# Designing a minibinder for bacterial NAD(P)H-hydrate dehydratase

Target sequence: MGPGLGLHRYELVKTCLQSKWPLVLDADALTLLAEHSAECESLLKARESTPTVLTPHPKEAARLLGTSVEEVESDRFAAVQKLSERFHCYLVLKGKGTCIRGPKGPTFVISQGDSGLAKGGSGDLLSGILGAILLQGMTAQQAILLSVYLHGRASELLTQRTGTARSSLPSEIACELSTALKELEP

Starting binder sequence: SFKDIEFYKIKDKDLKKNFNPDEFKKAVKDAKEEVKKELKEKGKDVDDFNLASFINFEDGEIYILVFRK

Here is the predicted structure of the unmutated complex.
Amino acid sequence: MGPGLGLHRYELVKTCLQSKWPLVLDADALTLLAEHSAECESLLKARESTPTVLTPHPKEAARLLGTSVEEVESDRFAAVQKLSERFHCYLVLKGKGTCIRGPKGPTFVISQGDSGLAKGGSGDLLSGILGAILLQGMTAQQAILLSVYLHGRASELLTQRTGTARSSLPSEIACELSTALKELEP
Amino acid sequence: SFKDIEFYKIKDKDLKKNFNPDEFKKAVKDAKEEVKKELKEKGKDVDDFNLASFINFEDGEIYILVFRK
Repeated sequence: MGPGLGLHRYELVKTCLQSKWPLVLDADALTLLAEHSAECESLLKARESTPTVLTPHPKEAARLLGTSVEEVESDRFAAVQKLSERFHCYLVLKGKGTCIRGPKGPTFVISQGDSGLAKGGSGDLLSGILGAILLQGMTAQQAILLSVYLHGRASELLTQRTGTARSSLPSEIACELSTALKELEP
Repeated sequence: SFKDIEFYKIKDKDLKKNFNPDEFKKAVKDAKEEVKKELKEKGKDVDDFNLASFINFEDGEIYILVFRK
């Protein structure tokens, strides 16, 4: 689910949750999930082994938990554990020290490129990478770790060229993505 | 196609159960060097590979994904 599609958004999210395809939920889809959480929890549980990945930033995570951004940031491990277990899904909690956790753990922290994921709007790019890699026949855990690494690597490459992480806009990160993807392809 | 992706787990008894990435910089470097040594022992040119690192504080492990450049 991408942001800003202008459709009957919850019905689209619900249709996606009923599909047998891997899903990445970001932005407006996460807002709708929070607004309809009891029904979505049931639908997510019914997806069984089909991977679902939620990619919240701290404000979105706080909304899903019914708490404050300050509480999420005070213990990011607890936040990802609660969300992944509640929604029976994989979590990518974006920000400084991006946390990745599946429904049964363990929790991983990436040590690279986390400043790029703190920027607003970068979720569309990460969602695209996840969607492409989740279809590659590796485990969901491997696909998610690789996707987060690739996004962070693109941000690092851009920073090396510009001399500042502050100028890392989502479009600039997208331009570096082809370089990061080439590092992975034969 | 993402052929030849390998996944290594490097145990580190001194790994703290909190997330201060700066404190783990040395441990990550050491884990990467251990994996590079293993690649050399298999006859591989380490410069052909990317090594991505992730920290699993629950089990005291550093996970290294190895894939071609």

All structures and binding effects described here come from computer prediction, not from experiments.

## The binder's second strand and its neighbours

Problem (trial 1). Binder Phe54, on the second strand, packs against target Phe108, Ile110 and Leu145. What does p.Phe54Leu do?

Solution. The variant is predicted to bind far worse than its parent, the best design so far, and has no reliable pose. Leucine is also hydrophobic, so this patch probably needs the size or flatness of a ring.

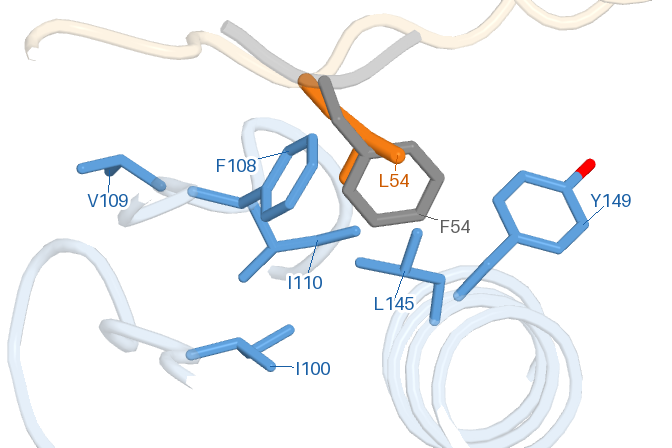
Binder p.Phe54Leu near target Phe108, Ile110 and Leu145, with the old side chain gray, the new one orange and target residues blue. These views use one predicted model apiece and draw its polar contacts as dashes; the text counts only contacts that most of the models share.

Problem (trial 2). Binder Ala52 rests on target Tyr149 and Tyr63 on target Phe108; Leu51 grazes target Gln112, and Phe19 has no steady contact. How do p.Phe19Leu, p.Leu51Tyr, p.Ala52Tyr and p.Tyr63Phe fare?

Solution. Together they are predicted to be harmful, so the parent stays. Tyr52 adds packing on target Gln112 and Phe63 keeps its partner, but binder Asn50 and Lys69 lose their hydrogen bonds to the target's Glu183 backbone. The added bulk may shift the binder.

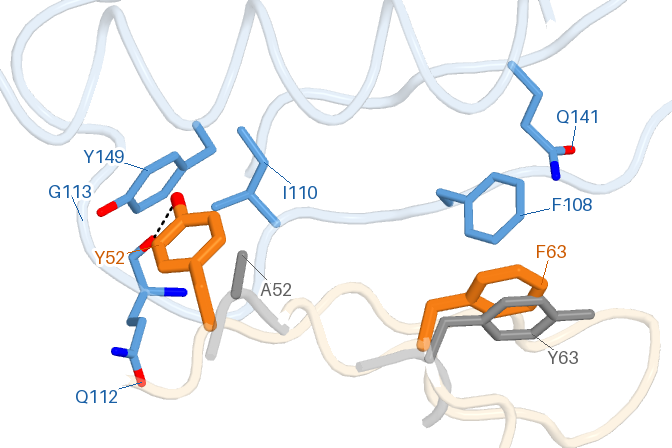
Binder p.Ala52Tyr and p.Tyr63Phe with target Phe108, Gln112 and Tyr149.

Problem (trial 3). In a binder loop, Phe57 packs on target Phe77 and Val109, while Glu58 touches target Pro106 and hydrogen-bonds to Thr107. Binder Phe67 covers target Leu146, Tyr149 and Leu184, and Lys32 brushes Gln112. What follows from p.Lys32Glu, p.Phe57Leu, p.Glu58His and p.Phe67Ile?

Solution. This design is predicted to bind worse and is dropped. Its placement is uncertain, and with several contacting side chains replaced, none can be singled out.

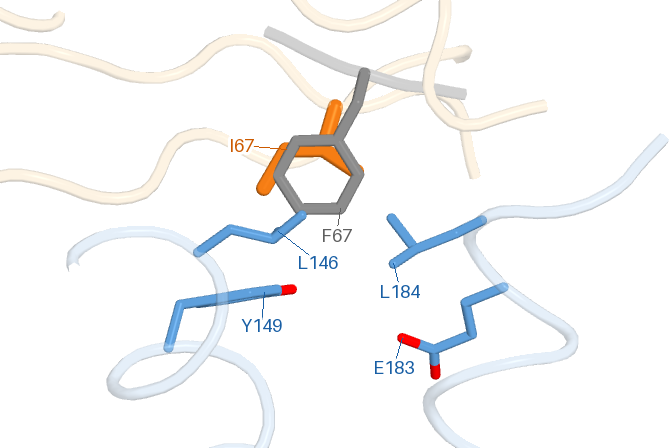
Binder p.Phe67Ile with target Leu146, Tyr149 and Leu184.

Problem (trial 4). Binder Asn56 lies against target Pro106 and Phe108, and Arg68, next to Phe67, skims target Glu183 and Leu184. What about p.Phe19Tyr, p.Asn56Tyr, p.Phe67Tyr and p.Arg68Leu?

Solution. The set is predicted to be harmful and is discarded. No dependable pose emerges. Tyrosine could be too large for position 56, though that change is not isolated.

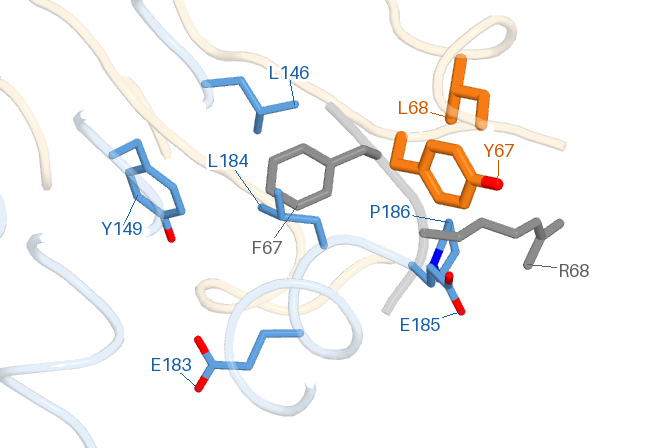
Binder p.Phe67Tyr and p.Arg68Leu with target Leu146, Tyr149, Glu183 and Leu184.

Problem (trial 5). Binder Ile55 pairs with target Val109 through backbone hydrogen bonding, as neighbouring strands do in a sheet. Does p.Ile55Leu matter?

Solution. Yes: the variant is predicted to bind better and becomes the parent. The pairing persists, binder Lys17 gains packing on target Phe77, and binder Asn50 loses its bond to target Glu183. Moving the side chain's branch away from the backbone may let the strand settle differently, but the contacts offer no clear explanation.

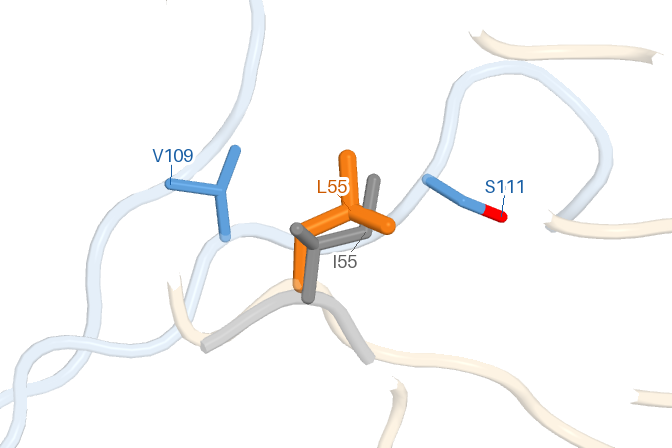
Binder p.Ile55Leu with target Val109 and Ser111.

Problem (trial 6). Binder Phe54 now also reaches target Ile100 and Val109. Leu55 and Phe57 both meet target Val109, and Ile5 grazes target Met138. What is the effect of p.Ile5Met, p.Phe54His, p.Leu55Ala and p.Phe57Leu?

Solution. The combination is predicted to bind worse and is not kept. Met5 packs on target Met138, Ala55 keeps the pairing, and His54 hydrogen-bonds to the target's Leu145 backbone. However, His54 misses target Ile100 and Val109, and Leu57 also loses Val109. Thinner hydrophobic packing plausibly outweighs the gains.

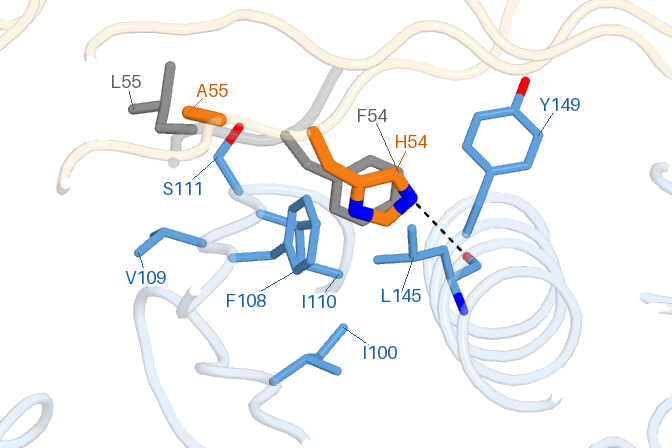
Binder p.Phe54His and p.Leu55Ala with target Ile100, Phe108, Val109 and Leu145.

Problem (trial 7). Binder Tyr63, on the third strand, packs on target Phe108 and Leu145, while Pro21 only brushes target Gln112. With Leu55 and Phe57 placed as before, how do p.Pro21Ile, p.Leu55Asn, p.Phe57Leu and p.Tyr63Ala perform?

Solution. They are predicted to be very harmful, and the parent stands. The binder has no trustworthy placement. Shrinking positions 57 and 63 together may strip away too much nonpolar surface.

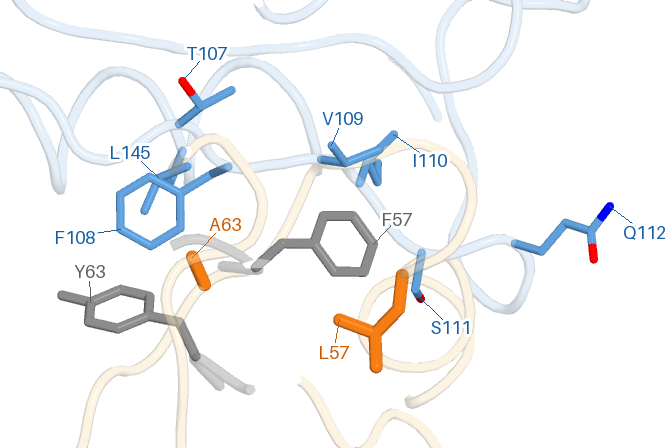
Binder p.Tyr63Ala and p.Phe57Leu, overlaid on the parent's pose, with target Phe108, Val109 and Leu145.

Problem (trial 8). Binder Ala52 touches target Tyr149, Leu55 pairs with target Val109, and Phe54 and Tyr63 share target Phe108 and Leu145. What happens with p.Ala52Glu, p.Phe54Leu, p.Leu55Gly and p.Tyr63His?

Solution. The result is predicted to bind far worse, lacks a reliable pose and is dropped. Leu54 alone had a similarly large effect in trial 1, so it may suffice here; flexible glycine could also loosen the strand.

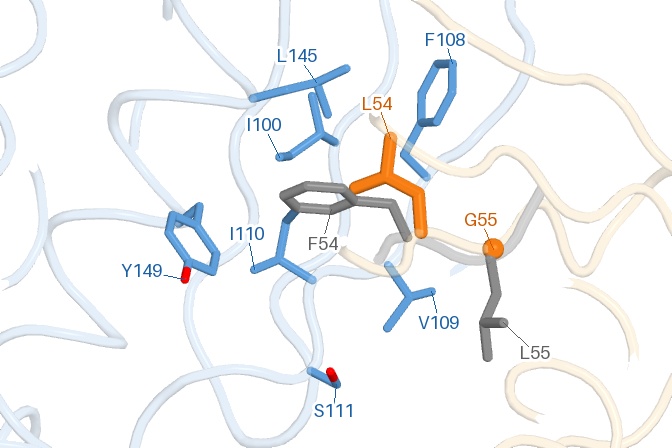
Binder p.Phe54Leu and p.Leu55Gly with target Phe108, Val109, Ile110 and Leu145.

Problem (trial 9). Binder Asn56 ends the second strand against target Pro106 and Phe108. What does p.Asn56Met do by itself?

Solution. It is predicted to be very harmful, so asparagine stays. The model cannot place the variant with confidence. A short polar side chain may suit the limited space or support the adjoining loop, which would also fit the result with Tyr56.

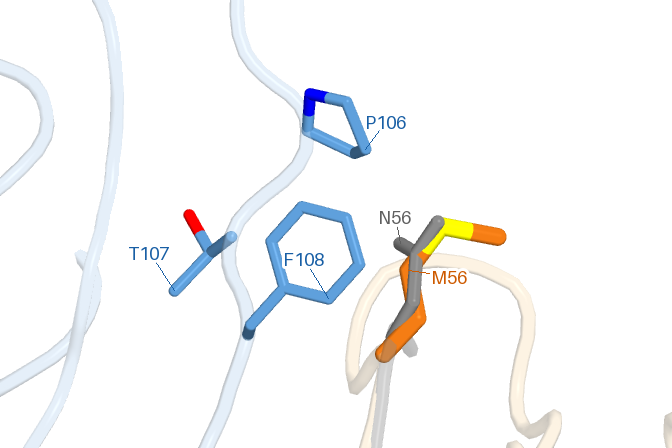
Binder p.Asn56Met with target Pro106, Thr107 and Phe108.

Problem (trial 10). Binder Ser53 hydrogen-bonds to target Ser111 and Asp114, and Ala52 rests on target Tyr149. Pro21 grazes target Gln112, and Asp4 has no steady contact. How do p.Asp4Asn, p.Pro21Glu, p.Ala52Gly and p.Ser53Ala fare?

Solution. The new design is predicted to bind better, and all four changes carry forward. Ala53 bonds to target Ser111 through its backbone, while Asn4 and Glu21 make no steady contact. Gly52 hardly touches target Tyr149, on which binder Leu65 now packs. Smaller residues may let the binder seat more closely, although no one change can be credited.

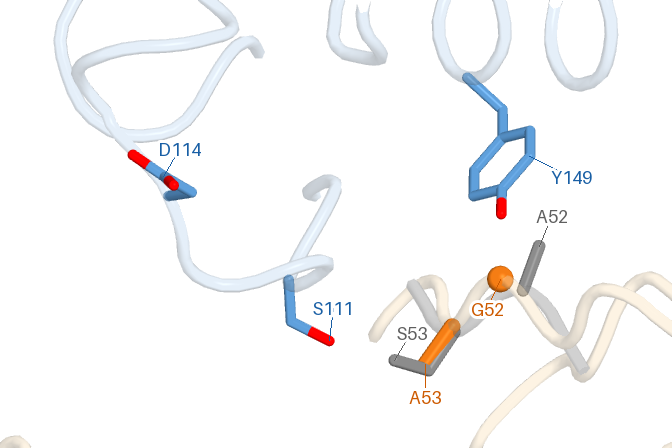
Binder p.Ser53Ala and p.Ala52Gly with target Ser111, Asp114 and Tyr149.

## The target's helical face and strand edge

Problem (trial 11). Binder Phe2 packs on target Ile133, Leu146 and Leu150, and Phe67 on target Leu146, Tyr149 and Leu150. Binder Tyr63 covers target Phe108 and Leu145, while Ile5 skims Met138 and Leu146. What comes of p.Phe2Asn, p.Ile5Met, p.Tyr63Ile and p.Phe67Leu?

Solution. As a group they are predicted to be helpful, giving a new parent. Asn2 barely reaches the target, but Met5 packs on target Met138 and Leu146, Ile63 on Phe108, and Leu67 on Leu150 and Glu176. Binder Asn4 gains packing on target Thr179, and binder Asn50 bonds to target Glu176. Shedding these rings together perhaps allows a better fit against the helices.

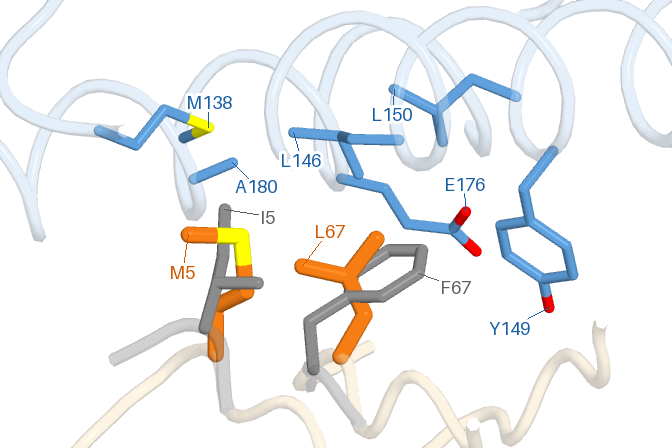
Binder p.Phe67Leu and p.Ile5Met, with the old binder overlaid on the new pose, near target Met138, Leu146, Leu150 and Glu176.

Problem (trial 12). Binder Leu55 still meets target Val109 through its backbone. How does p.Leu55Trp compare?

Solution. It is predicted to bind worse, so leucine remains. Trp55 keeps the pairing and adds packing on target Val109 and Ser111. Elsewhere, binder Lys32 loses a salt bridge to target Asp114, and binder Asn4 and Asn50 lose target Thr179 and Glu176, respectively. The large ring probably nudges the binder away from those partners.

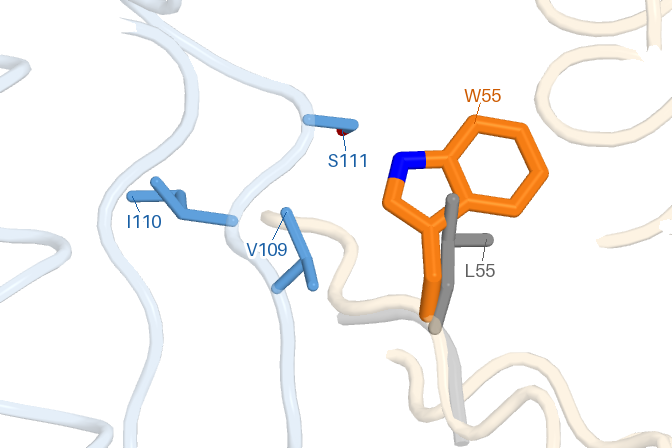
Binder p.Leu55Trp with target Val109, Ile110 and Ser111.

Problem (trial 13). Binder Ile63 packs on target Phe108, and Leu65 on target Leu146 and Tyr149. Binder Lys3 grazes target Glu183, as Arg68 does Glu176 and Thr179. What do p.Lys3Asn, p.Ile63Tyr, p.Leu65Pro and p.Arg68Glu do?

Solution. The variant is predicted to bind far worse and is set aside, with no credible pose. Pro65 is a plausible cause, since proline lacks the backbone NH that helps hold a sheet together, but it is not tested alone.

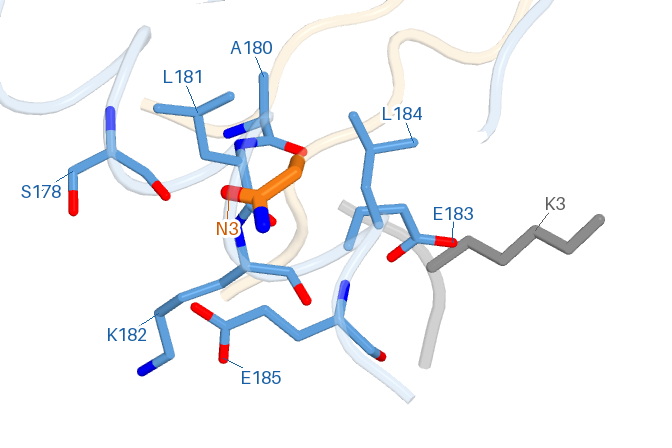
Binder p.Lys3Asn, overlaid on the parent's pose, near target Lys182, Glu183 and Leu184.

Problem (trial 14). Binder Phe54 now sits among target Ile100, Phe108, Val109, Ile110, Leu145 and Tyr149. What is the effect of p.Phe54Asp?

Solution. The change is predicted to be very harmful and is not adopted. No reliable complex is modelled. Aspartate likely both underfills this hydrophobic pocket and buries a charge without a partner.

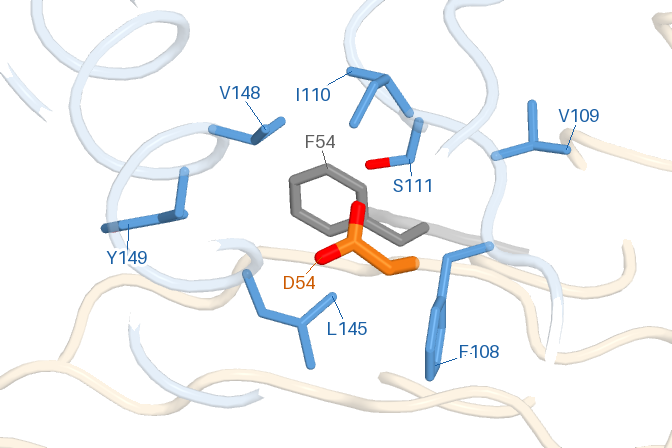
Binder p.Phe54Asp with target Phe108, Ile110, Leu145 and Tyr149.

Problem (trial 15). Binder Phe54 fills that pocket, Phe57 meets target Phe77, and Leu65 meets target Leu146 and Tyr149. Binder Glu58 contacts target Pro106 and Thr107 and forms a salt bridge with Arg101. How do p.Phe54Ile, p.Phe57Lys, p.Glu58Asp and p.Leu65Phe fare?

Solution. This set is predicted to bind far worse, and the parent is retained. The pose is uncertain. Losing the ring at 54 fits the earlier pattern, and the shorter Asp58 might fall short of its partners.

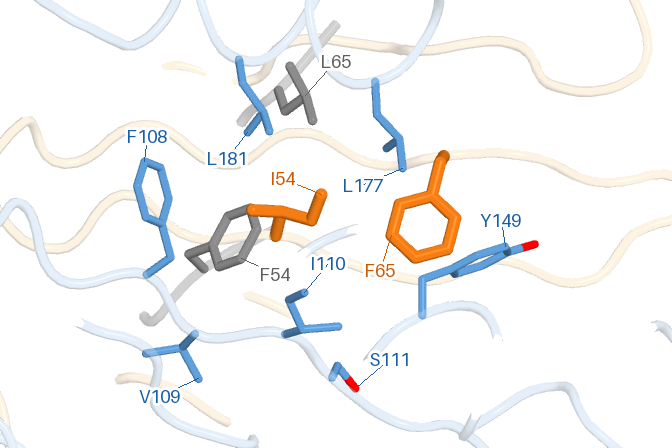
Binder p.Phe54Ile and p.Leu65Phe with target Phe108, Ile110 and Tyr149.

## The binder's helix and the interface rim

Problem (trial 16). Binder Glu34, in the helix, has no steady target contact. What does reversing its charge with p.Glu34Lys do?

Solution. It is predicted to be harmless but no improvement, so the parent stays. Lys34 also makes no steady contact, which probably explains the indifference. Binder Leu67 picks up target Tyr149 without a predicted benefit.

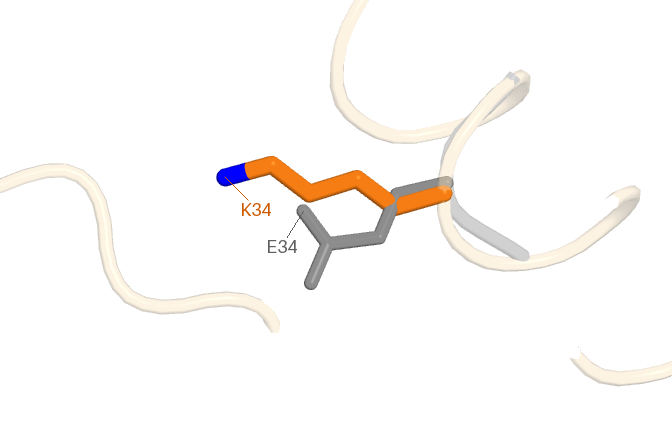
Binder p.Glu34Lys, with no target residue near enough to draw.

Problem (trial 17). Binder Asn56 packs on target Pro106 and Phe108, Lys3 brushes target Glu183, and Asn20 and Val35 have no steady contact. What follows from p.Lys3Pro, p.Asn20Ser, p.Val35Ala and p.Asn56Asp?

Solution. The variant is predicted to bind about as well as the parent, which is kept. Asp56 retains the same packing, and the other new residues make no steady contact. Aspartate's resemblance to asparagine supports the idea that position 56 suits a short polar side chain.

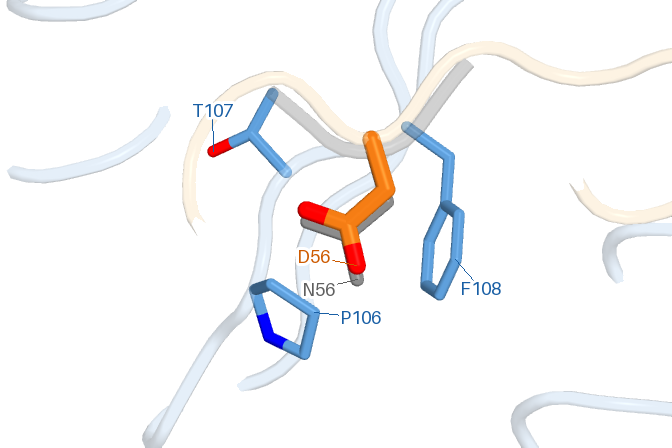
Binder p.Asn56Asp with target Pro106, Thr107 and Phe108.

## What the target wants from a binder

The best design comes from trial 11 and includes the changes from trials 5 and 10. It is predicted to bind far better than the starting binder, with a confidently modelled interface.

Final binder sequence: SNKNMEFYKIKDKDLKKNFNEDEFKKAVKDAKEEVKKELKEKGKDVDDFNLGAFLNFEDGEIIILVLRK

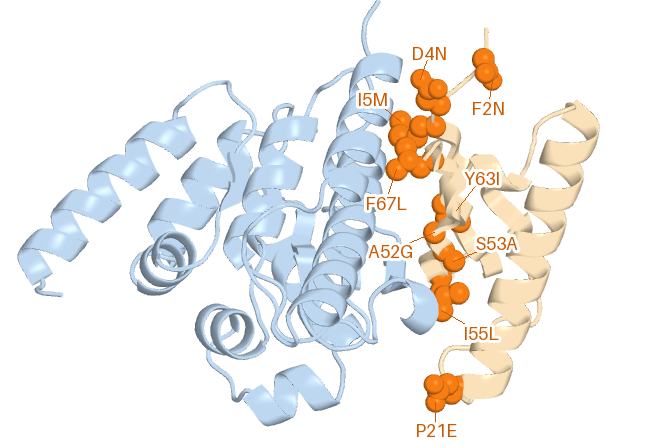
The final complex, with the target pale blue, the binder pale orange and side chains that differ from the start as orange spheres.

The predictions favor a binder strand whose backbone pairs with target Val109 and Ser111, anchored by Phe54 in the hydrophobic pocket around target Phe108, Ile110 and Leu145. Along that strand they favor leucine at 55, a short polar residue at 56 and, on evidence from combined changes, small residues at 52 and 53.

In the adjoining loop, the favored design keeps Phe57 against target Phe77 and Glu58 against target Arg101 and Thr107. Medium-sized hydrophobic residues at binder positions 5, 63, 65 and 67 cover target Met138, Phe108, Leu146, Tyr149 and Leu150, while binder Phe7 meets target Gln142 and Leu145. Binder Lys32 and Asn50 add polar links to target Asp114 and Glu176. None of these positions is tested alone.

The predictions argue against replacing Phe54, placing tryptophan at 55 or methionine at 56 and, less directly, putting proline in the third strand. An added local contact is no guarantee of better predicted binding when contacts elsewhere are lost.